Substitutions in a minibinder against an HNH endonuclease

An exposed strand edge beside a helix poses two chemical problems for a binder: the strand's backbone needs well-aligned hydrogen-bond partners, while the helix's nonpolar side chains need a complementary surface. The target, an HNH endonuclease, presented such a site to a 67-residue minibinder. Every structure and binding outcome described here was predicted by computation, not measured.

Target sequence: MSYIESYQCDVCGDKKGEGGDWWLAWVDCFPGEKPEEDQPLIKLTRWQHHHAHSAGVKHLCGARCAGTLMDRWMTQQHADPDAHCET

Starting binder: HKHLFNIKGRLLKSEEIKDSKGITRRTYIYLKPEKKMIYIKTFRIVSDKNGNPISVTVRILRLKLHQ

Predicted starting complex, target first:
């Protein structure tokens, strides 16, 4: 029997091989004192194996795809200005 | 290398702190009000000593305009 870990870019679908300039991303929300003061956030870091299986994490094959994910996230925050942020 | 992200909006403030571990830059961007909301984006970019980005955090402050 063999076990193979496989990671795919959450923007373009490319599979992760050895090396490359991969990134990890996740979203969070910092609640304010009032609901309208919630602060949605997105964080991106260089890919690290010990974080690659974290719940909700996205994988990105490079800076272009990382930028694409961030742009999509920012657009979503404008599309519903009364929405509460989610973790 | 390429710029990781395009920054859109009116620049309010940019701060940079260098220490023995690297460079941290904070940038505050004002976006035009829309649907009675003001949006301020903050970008926190941490880079190594050579200027290579290590992490990026984007936080959005949403403020309702009140009568």
């Amino acid at each position: 029997m063999s076990y193979i870990e496989s990671y795919q870019c959450d923007v373009c679908g490319d599979k992760k091989g050895e090396g490359g300039d991969w990134w990890l991303a996740w979203v969070d929300c910092f609640p304010g004192e009032k609901p309208e003061e919630d602060q949605p956030l997105i964080k991106l870091t260089r890919w690290q194996h010990h974080h690659a299986h974290s719940a909700g994490v996205k994988h990105l094959c490079g800076a272009r795809c990382a930028g694409t994910l961030m742009d999509r996230w920012m657009t979503q925050q404008h599309a519903d200005p009364d929405a509460h942020c989610e973790t | 290398h390429k710029h990781l992200f395009n920054i859109k909006g009116r620049l309010l403030k940019s701060e940079e702190i260098k220490d023995s571990k690297g460079i941290t830059r904070r940038t505050y961007i004002y976006l035009k009000p829309e649907k009675k909301m003001i949006y301020i984006k903050t970008f926190r970019i941490v880079s190594d000593k050579n200027g290579n980005p290590i992490s990026v955090t984007v936080r959005i402050l949403r403020l309702k305009l009140h009568q």

Initially, the binder's fourth strand paired with the target backbone from P40 to R46, and its side chains reached M70, W73 and Q77 on the target helix. Each trial altered the best design so far and was judged against it; only improvements were carried forward.

Trial 1. V56W enlarged a fourth-strand valine whose backbone paired with target L44. Predicted affinity fell. The tryptophan kept that pairing and lay against target W23, which binder L4 no longer touched, suggesting that the bulky ring displaced the N-terminal loop.

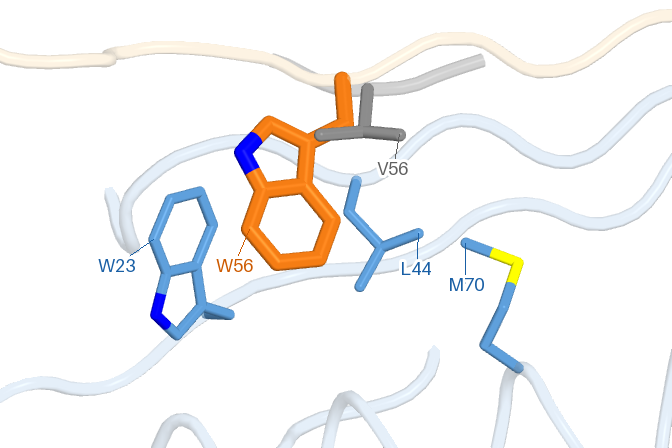
V56W near target W23, L44 and M70, with the old side chain gray, the new one orange and target residues blue. Throughout, dashed lines are the polar contacts of just the one model drawn; only those that persist from model to model count as bonds in the text.

Trial 2. K41G removed a third-strand side chain that rested on target M74. The variant scored level with the start. Glycine made no lasting contact, while binder R62 gained one with target E36; the lysine's packing appeared dispensable.

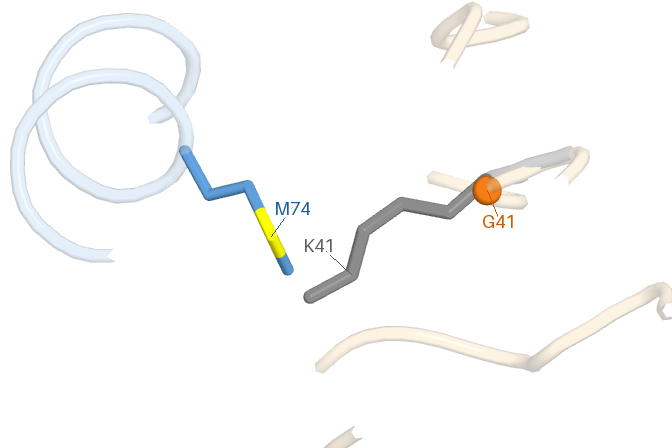
K41G beside target M74.

Trial 3. V56I added a carbon to the valine paired with target L44. Predicted affinity was essentially unchanged. The backbone bond survived, although binder S55 left target T45. Isoleucine probably fitted because it shares valine's strand-favoring branched shape.

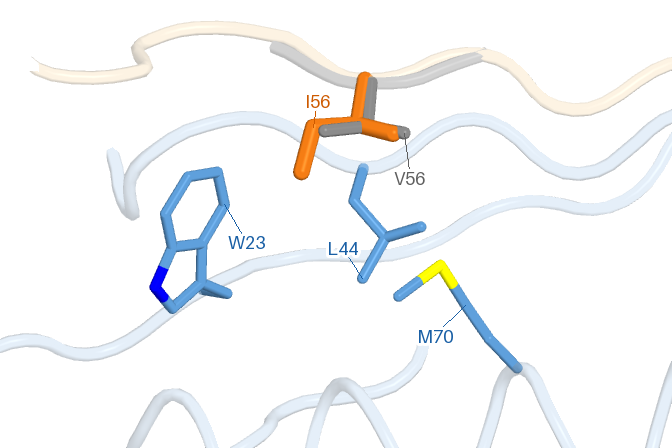
V56I with target W23, L44 and M70.

Trial 4. I54A shortened the fourth-strand residue paired with target R46. The design scored about the same. Pairing persisted, as expected of a bond between backbones. Binder L4 and F5 lost their contacts, perhaps offset by a hydrogen bond from binder Y39 to the target Q77 backbone.

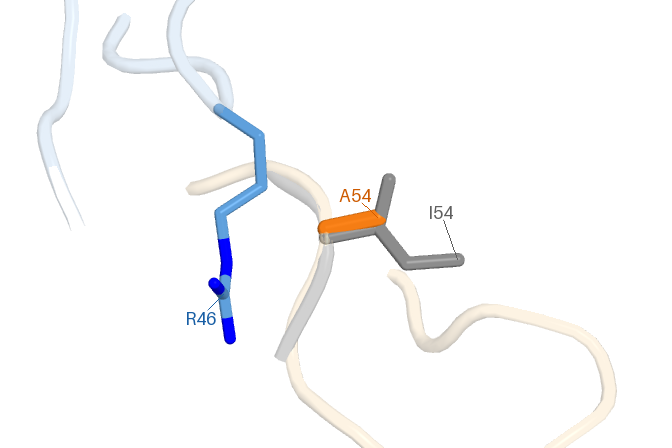
I54A beside target R46.

Trial 5. L31M changed a second-strand leucine that grazed target H78, and E34A a loop glutamate with no stable partner. Predicted affinity held steady. The flexible methionine settled against H78 and the alanine remained free, so the extra packing apparently added little.

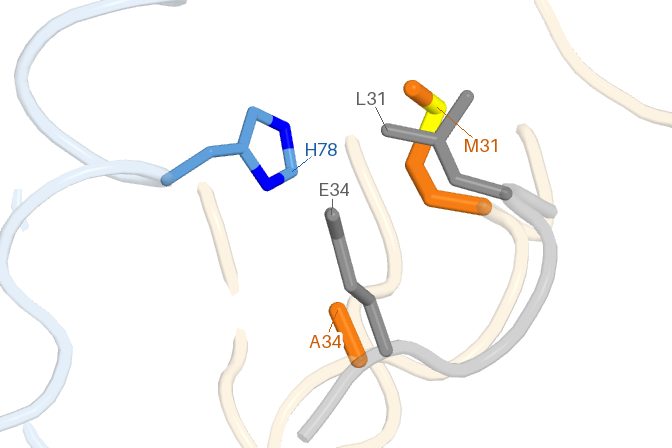
L31M and E34A with target H78.

Trial 6. K32S replaced a second-strand lysine that had no persistent target contact. The variant scored above the start and was carried forward. Serine made no such contact either, but binder K41 gained a hydrogen bond to target H78 and binder I54 leaned on target R46, while binder L4 and S55 lost packing. Any effect was presumably indirect; the contacts did not reveal its cause.

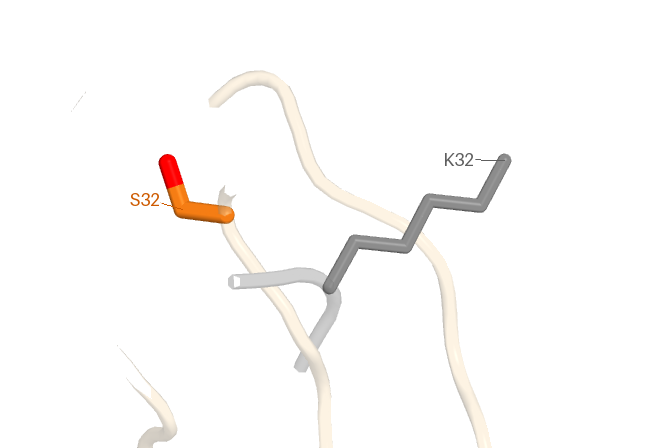
K32S, with no target residue near enough to draw.

Trial 7. I54T and R62I altered the fourth strand, where I54 paired with and touched target R46, and R62 hydrogen-bonded to the target backbone at P35 and A83. Predicted affinity hardly moved. Threonine retained only the pairing, and isoleucine met target P81, a nonpolar contact that may have balanced the losses.

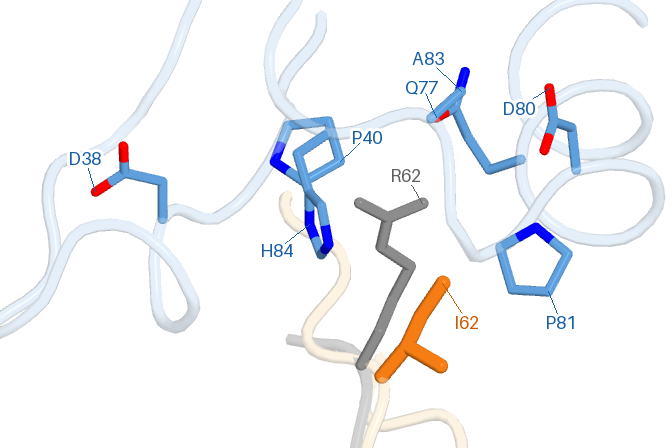
R62I near target P40, P81 and A83.

Trial 8. T57D put a charge in place of a fourth-strand threonine lying on target L41. It scored on a par with the best design so far. Aspartate only brushed target L41 to L44, but binder R59 moved from target L41 to hydrogen-bond with Q39, possibly compensating.

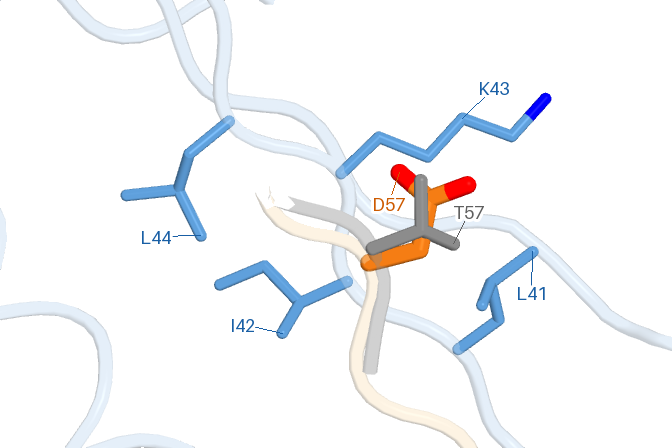
T57D opposite target L41, I42, K43 and L44.

Trial 9. V58P replaced the fourth-strand valine that paired with target I42 and nestled among I42, M70, W73 and M74. Predicted affinity fell sharply, and no reliable bound arrangement emerged. Proline lacks an amide hydrogen and distorts strands, so it probably disrupted pairing and packing together.

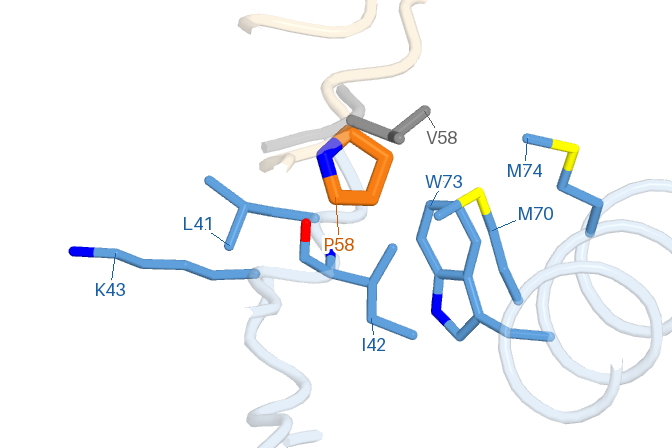
V58P laid onto the earlier design's pose, near target I42, M70, W73 and M74.

Trial 10. I54H exchanged the isoleucine against target R46 for a polar ring. The variant scored neither clearly above nor below its parent. Histidine preserved both the backbone bond and the packing, suggesting that this contact did not require an aliphatic side chain.

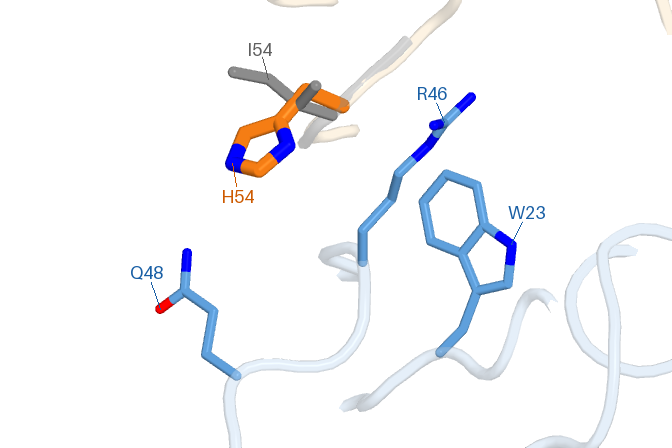
I54H with target W23, R46 and Q48.

Trial 11. P53W and I54A changed a loop proline and the adjoining strand residue, both hydrogen-bonded through their backbones to target R46. The pair scored far below the best design so far. The binder shifted: tryptophan lay on target T45, and alanine took over the pairing with target L44 from binder V56. This slip in register plausibly caused the loss. I54A alone had been neutral in the starting design, pointing to P53W or the combination.

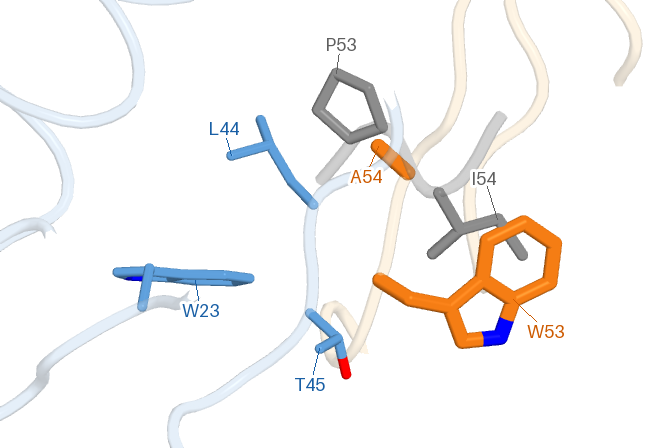
P53W and I54A near target W23, L44 and T45, with the old binder laid onto the new pose.

Trial 12. K2F and F5P altered two N-terminal loop residues, neither then in steady contact with the target. Predicted affinity rose, and both were kept. Binder F2 fitted against target W23, A66 and M70, and binder P5 against target M74. The ring likely covered nonpolar surface while proline stiffened the loop, although their contributions were not separated.

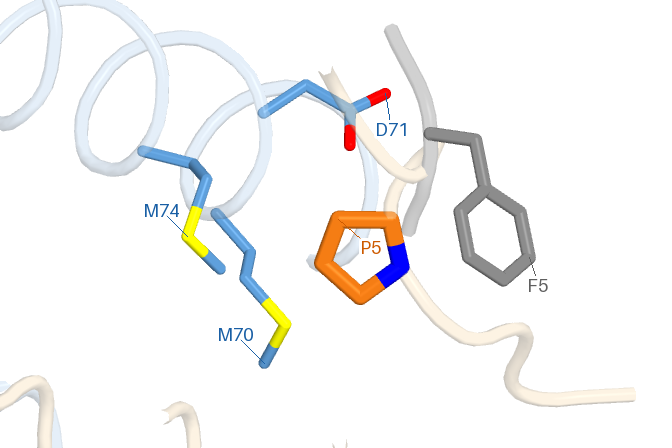
F5P near target M70, D71 and M74, with the old binder laid onto the new pose.

Trial 13. L61F replaced a fourth-strand leucine that by then touched target E37. Predicted affinity stayed much the same. Phenylalanine met target Q39, and binder N6 engaged target D71 and M74, while binder P5 and K41 lost contacts. These changes may have cancelled out.

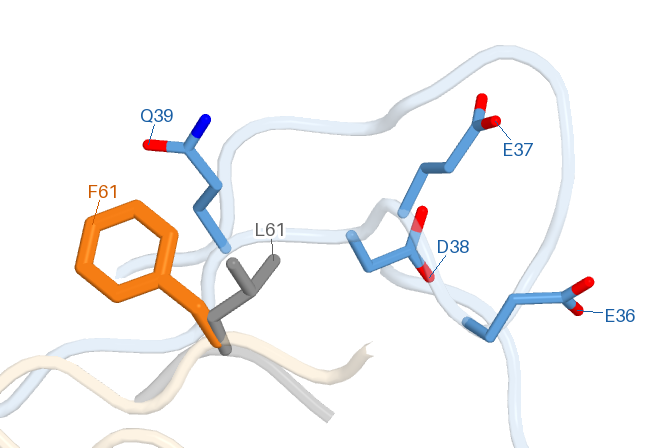
L61F alongside target E36, E37, D38 and Q39.

Trial 14. I60L moved the branch point of a fourth-strand residue that paired with target P40 and pressed on W73 and Q77. It scored below the best design so far. Leucine kept the pairing and touched P40 and Q77 but not W73, and binder K41, S55 and R59 lost some packing. Isoleucine's shape seemingly suited the tryptophan better.

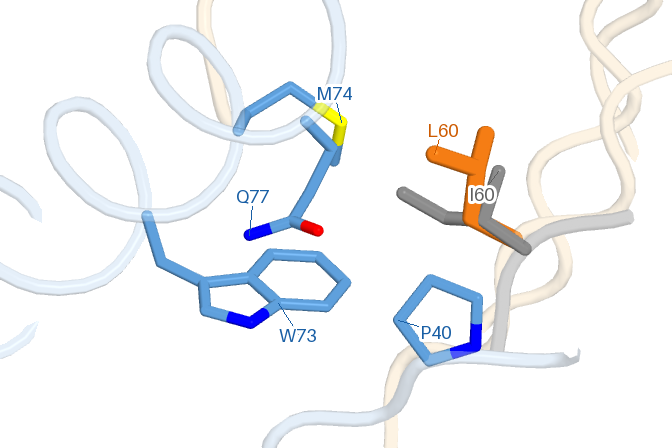
I60L among target P40, W73, M74 and Q77.

Trial 15. R59K and K64G changed two fourth-strand residues: the arginine lay across target Q39 and L41, and the lysine formed a salt bridge with target D82. Predicted affinity fell steeply. The binder adopted a different pose, with K59 merely skimming target D38 and Q39 and G64 disengaged. Lost packing, lost charge pairing or glycine's flexibility could each have contributed.

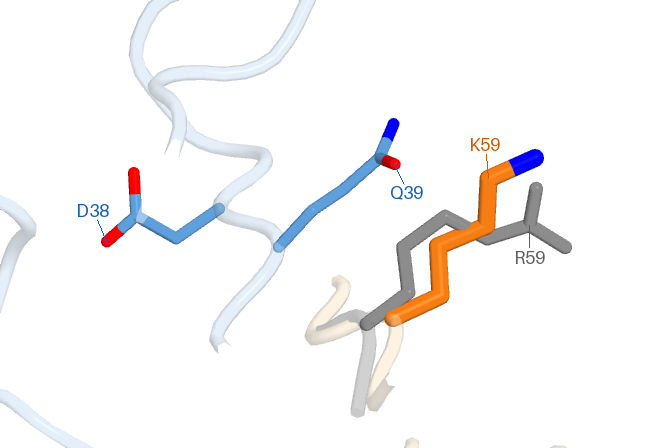
R59K near target D38 and Q39, with the old binder laid onto the new pose.

Trial 16. N6Y replaced a loop asparagine without a regular partner, and I60W the isoleucine against target W73 and Q77. The design scored far below its parent. Tyrosine's backbone bonded to target D71, and tryptophan stayed paired while touching target P40, W73, M74, Q77 and H78. However, binder M37 lost target P81 and binder K41 lost H78. The large ring may have crowded its neighbors, but neither substitution was tested alone.

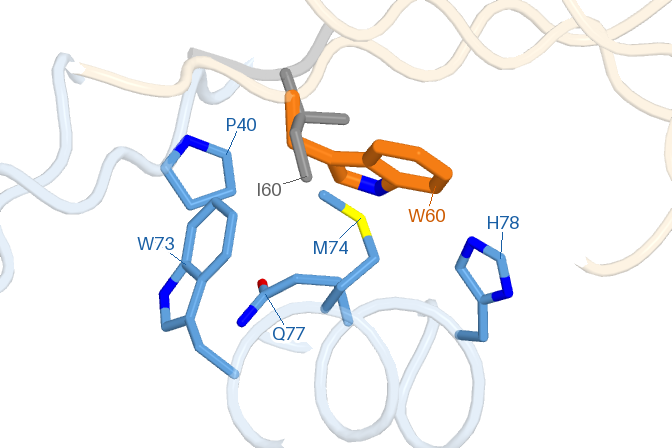
I60W among target P40, W73, M74, Q77 and H78.

Trial 17. K8S changed a loop lysine with no lasting contact, and K41I the third-strand lysine that rested on target M74 and H78 and hydrogen-bonded to the latter. Predicted affinity rose, and both were retained. Isoleucine scarcely reached M74, but the serine backbone and binder Y39 now hydrogen-bonded with H78, and binder H1 met target A63 and R64. Together, the substitutions perhaps let the loop settle closer to the helix.

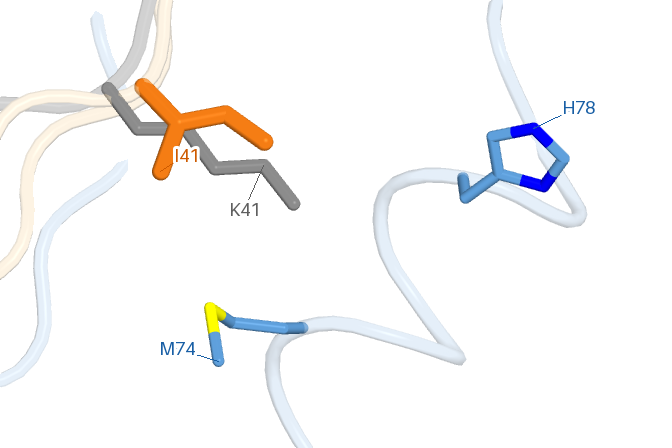
K41I beside target M74 and H78.

The best design overall came from trial 17. It carried K2F, F5P, K8S, K32S and K41I, scored far above the start, and had a confidently predicted interface.

Final binder: HFHLPNISGRLLKSEEIKDSKGITRRTYIYLSPEKKMIYIITFRIVSDKNGNPISVTVRILRLKLHQ

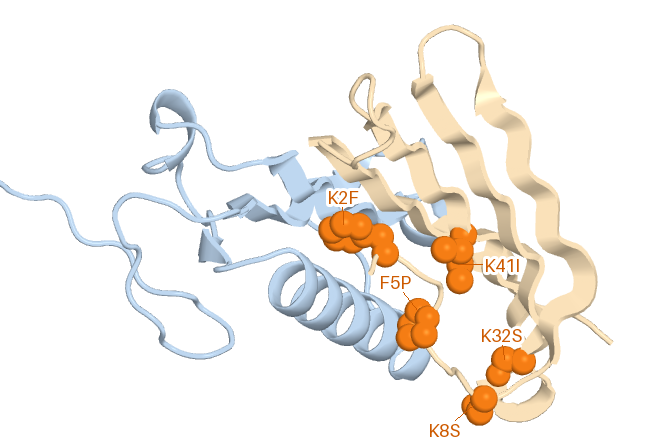
The final complex, with the target pale blue, the binder pale orange and side chains differing from the start as orange spheres.

The predictions favored a binder strand held in register, with positions 54, 56, 58 and 60 paired to target R46, L44, I42 and P40. Position 54 tolerated varied side chains, whereas the others suited compact, β-branched ones: valine or isoleucine at 56, valine at 58 and isoleucine at 60. Along the target helix, they favored aromatic F2 together with P5 over the nonpolar surface, and small S8 together with nonpolar I41 near target M74 and H78. Serine was also preferred to lysine at binder position 32, outside the interface. The binder changes they disfavored were proline at 58, tryptophan at 56, leucine at 60, and the pairs P53W with I54A, R59K with K64G, and N6Y with I60W.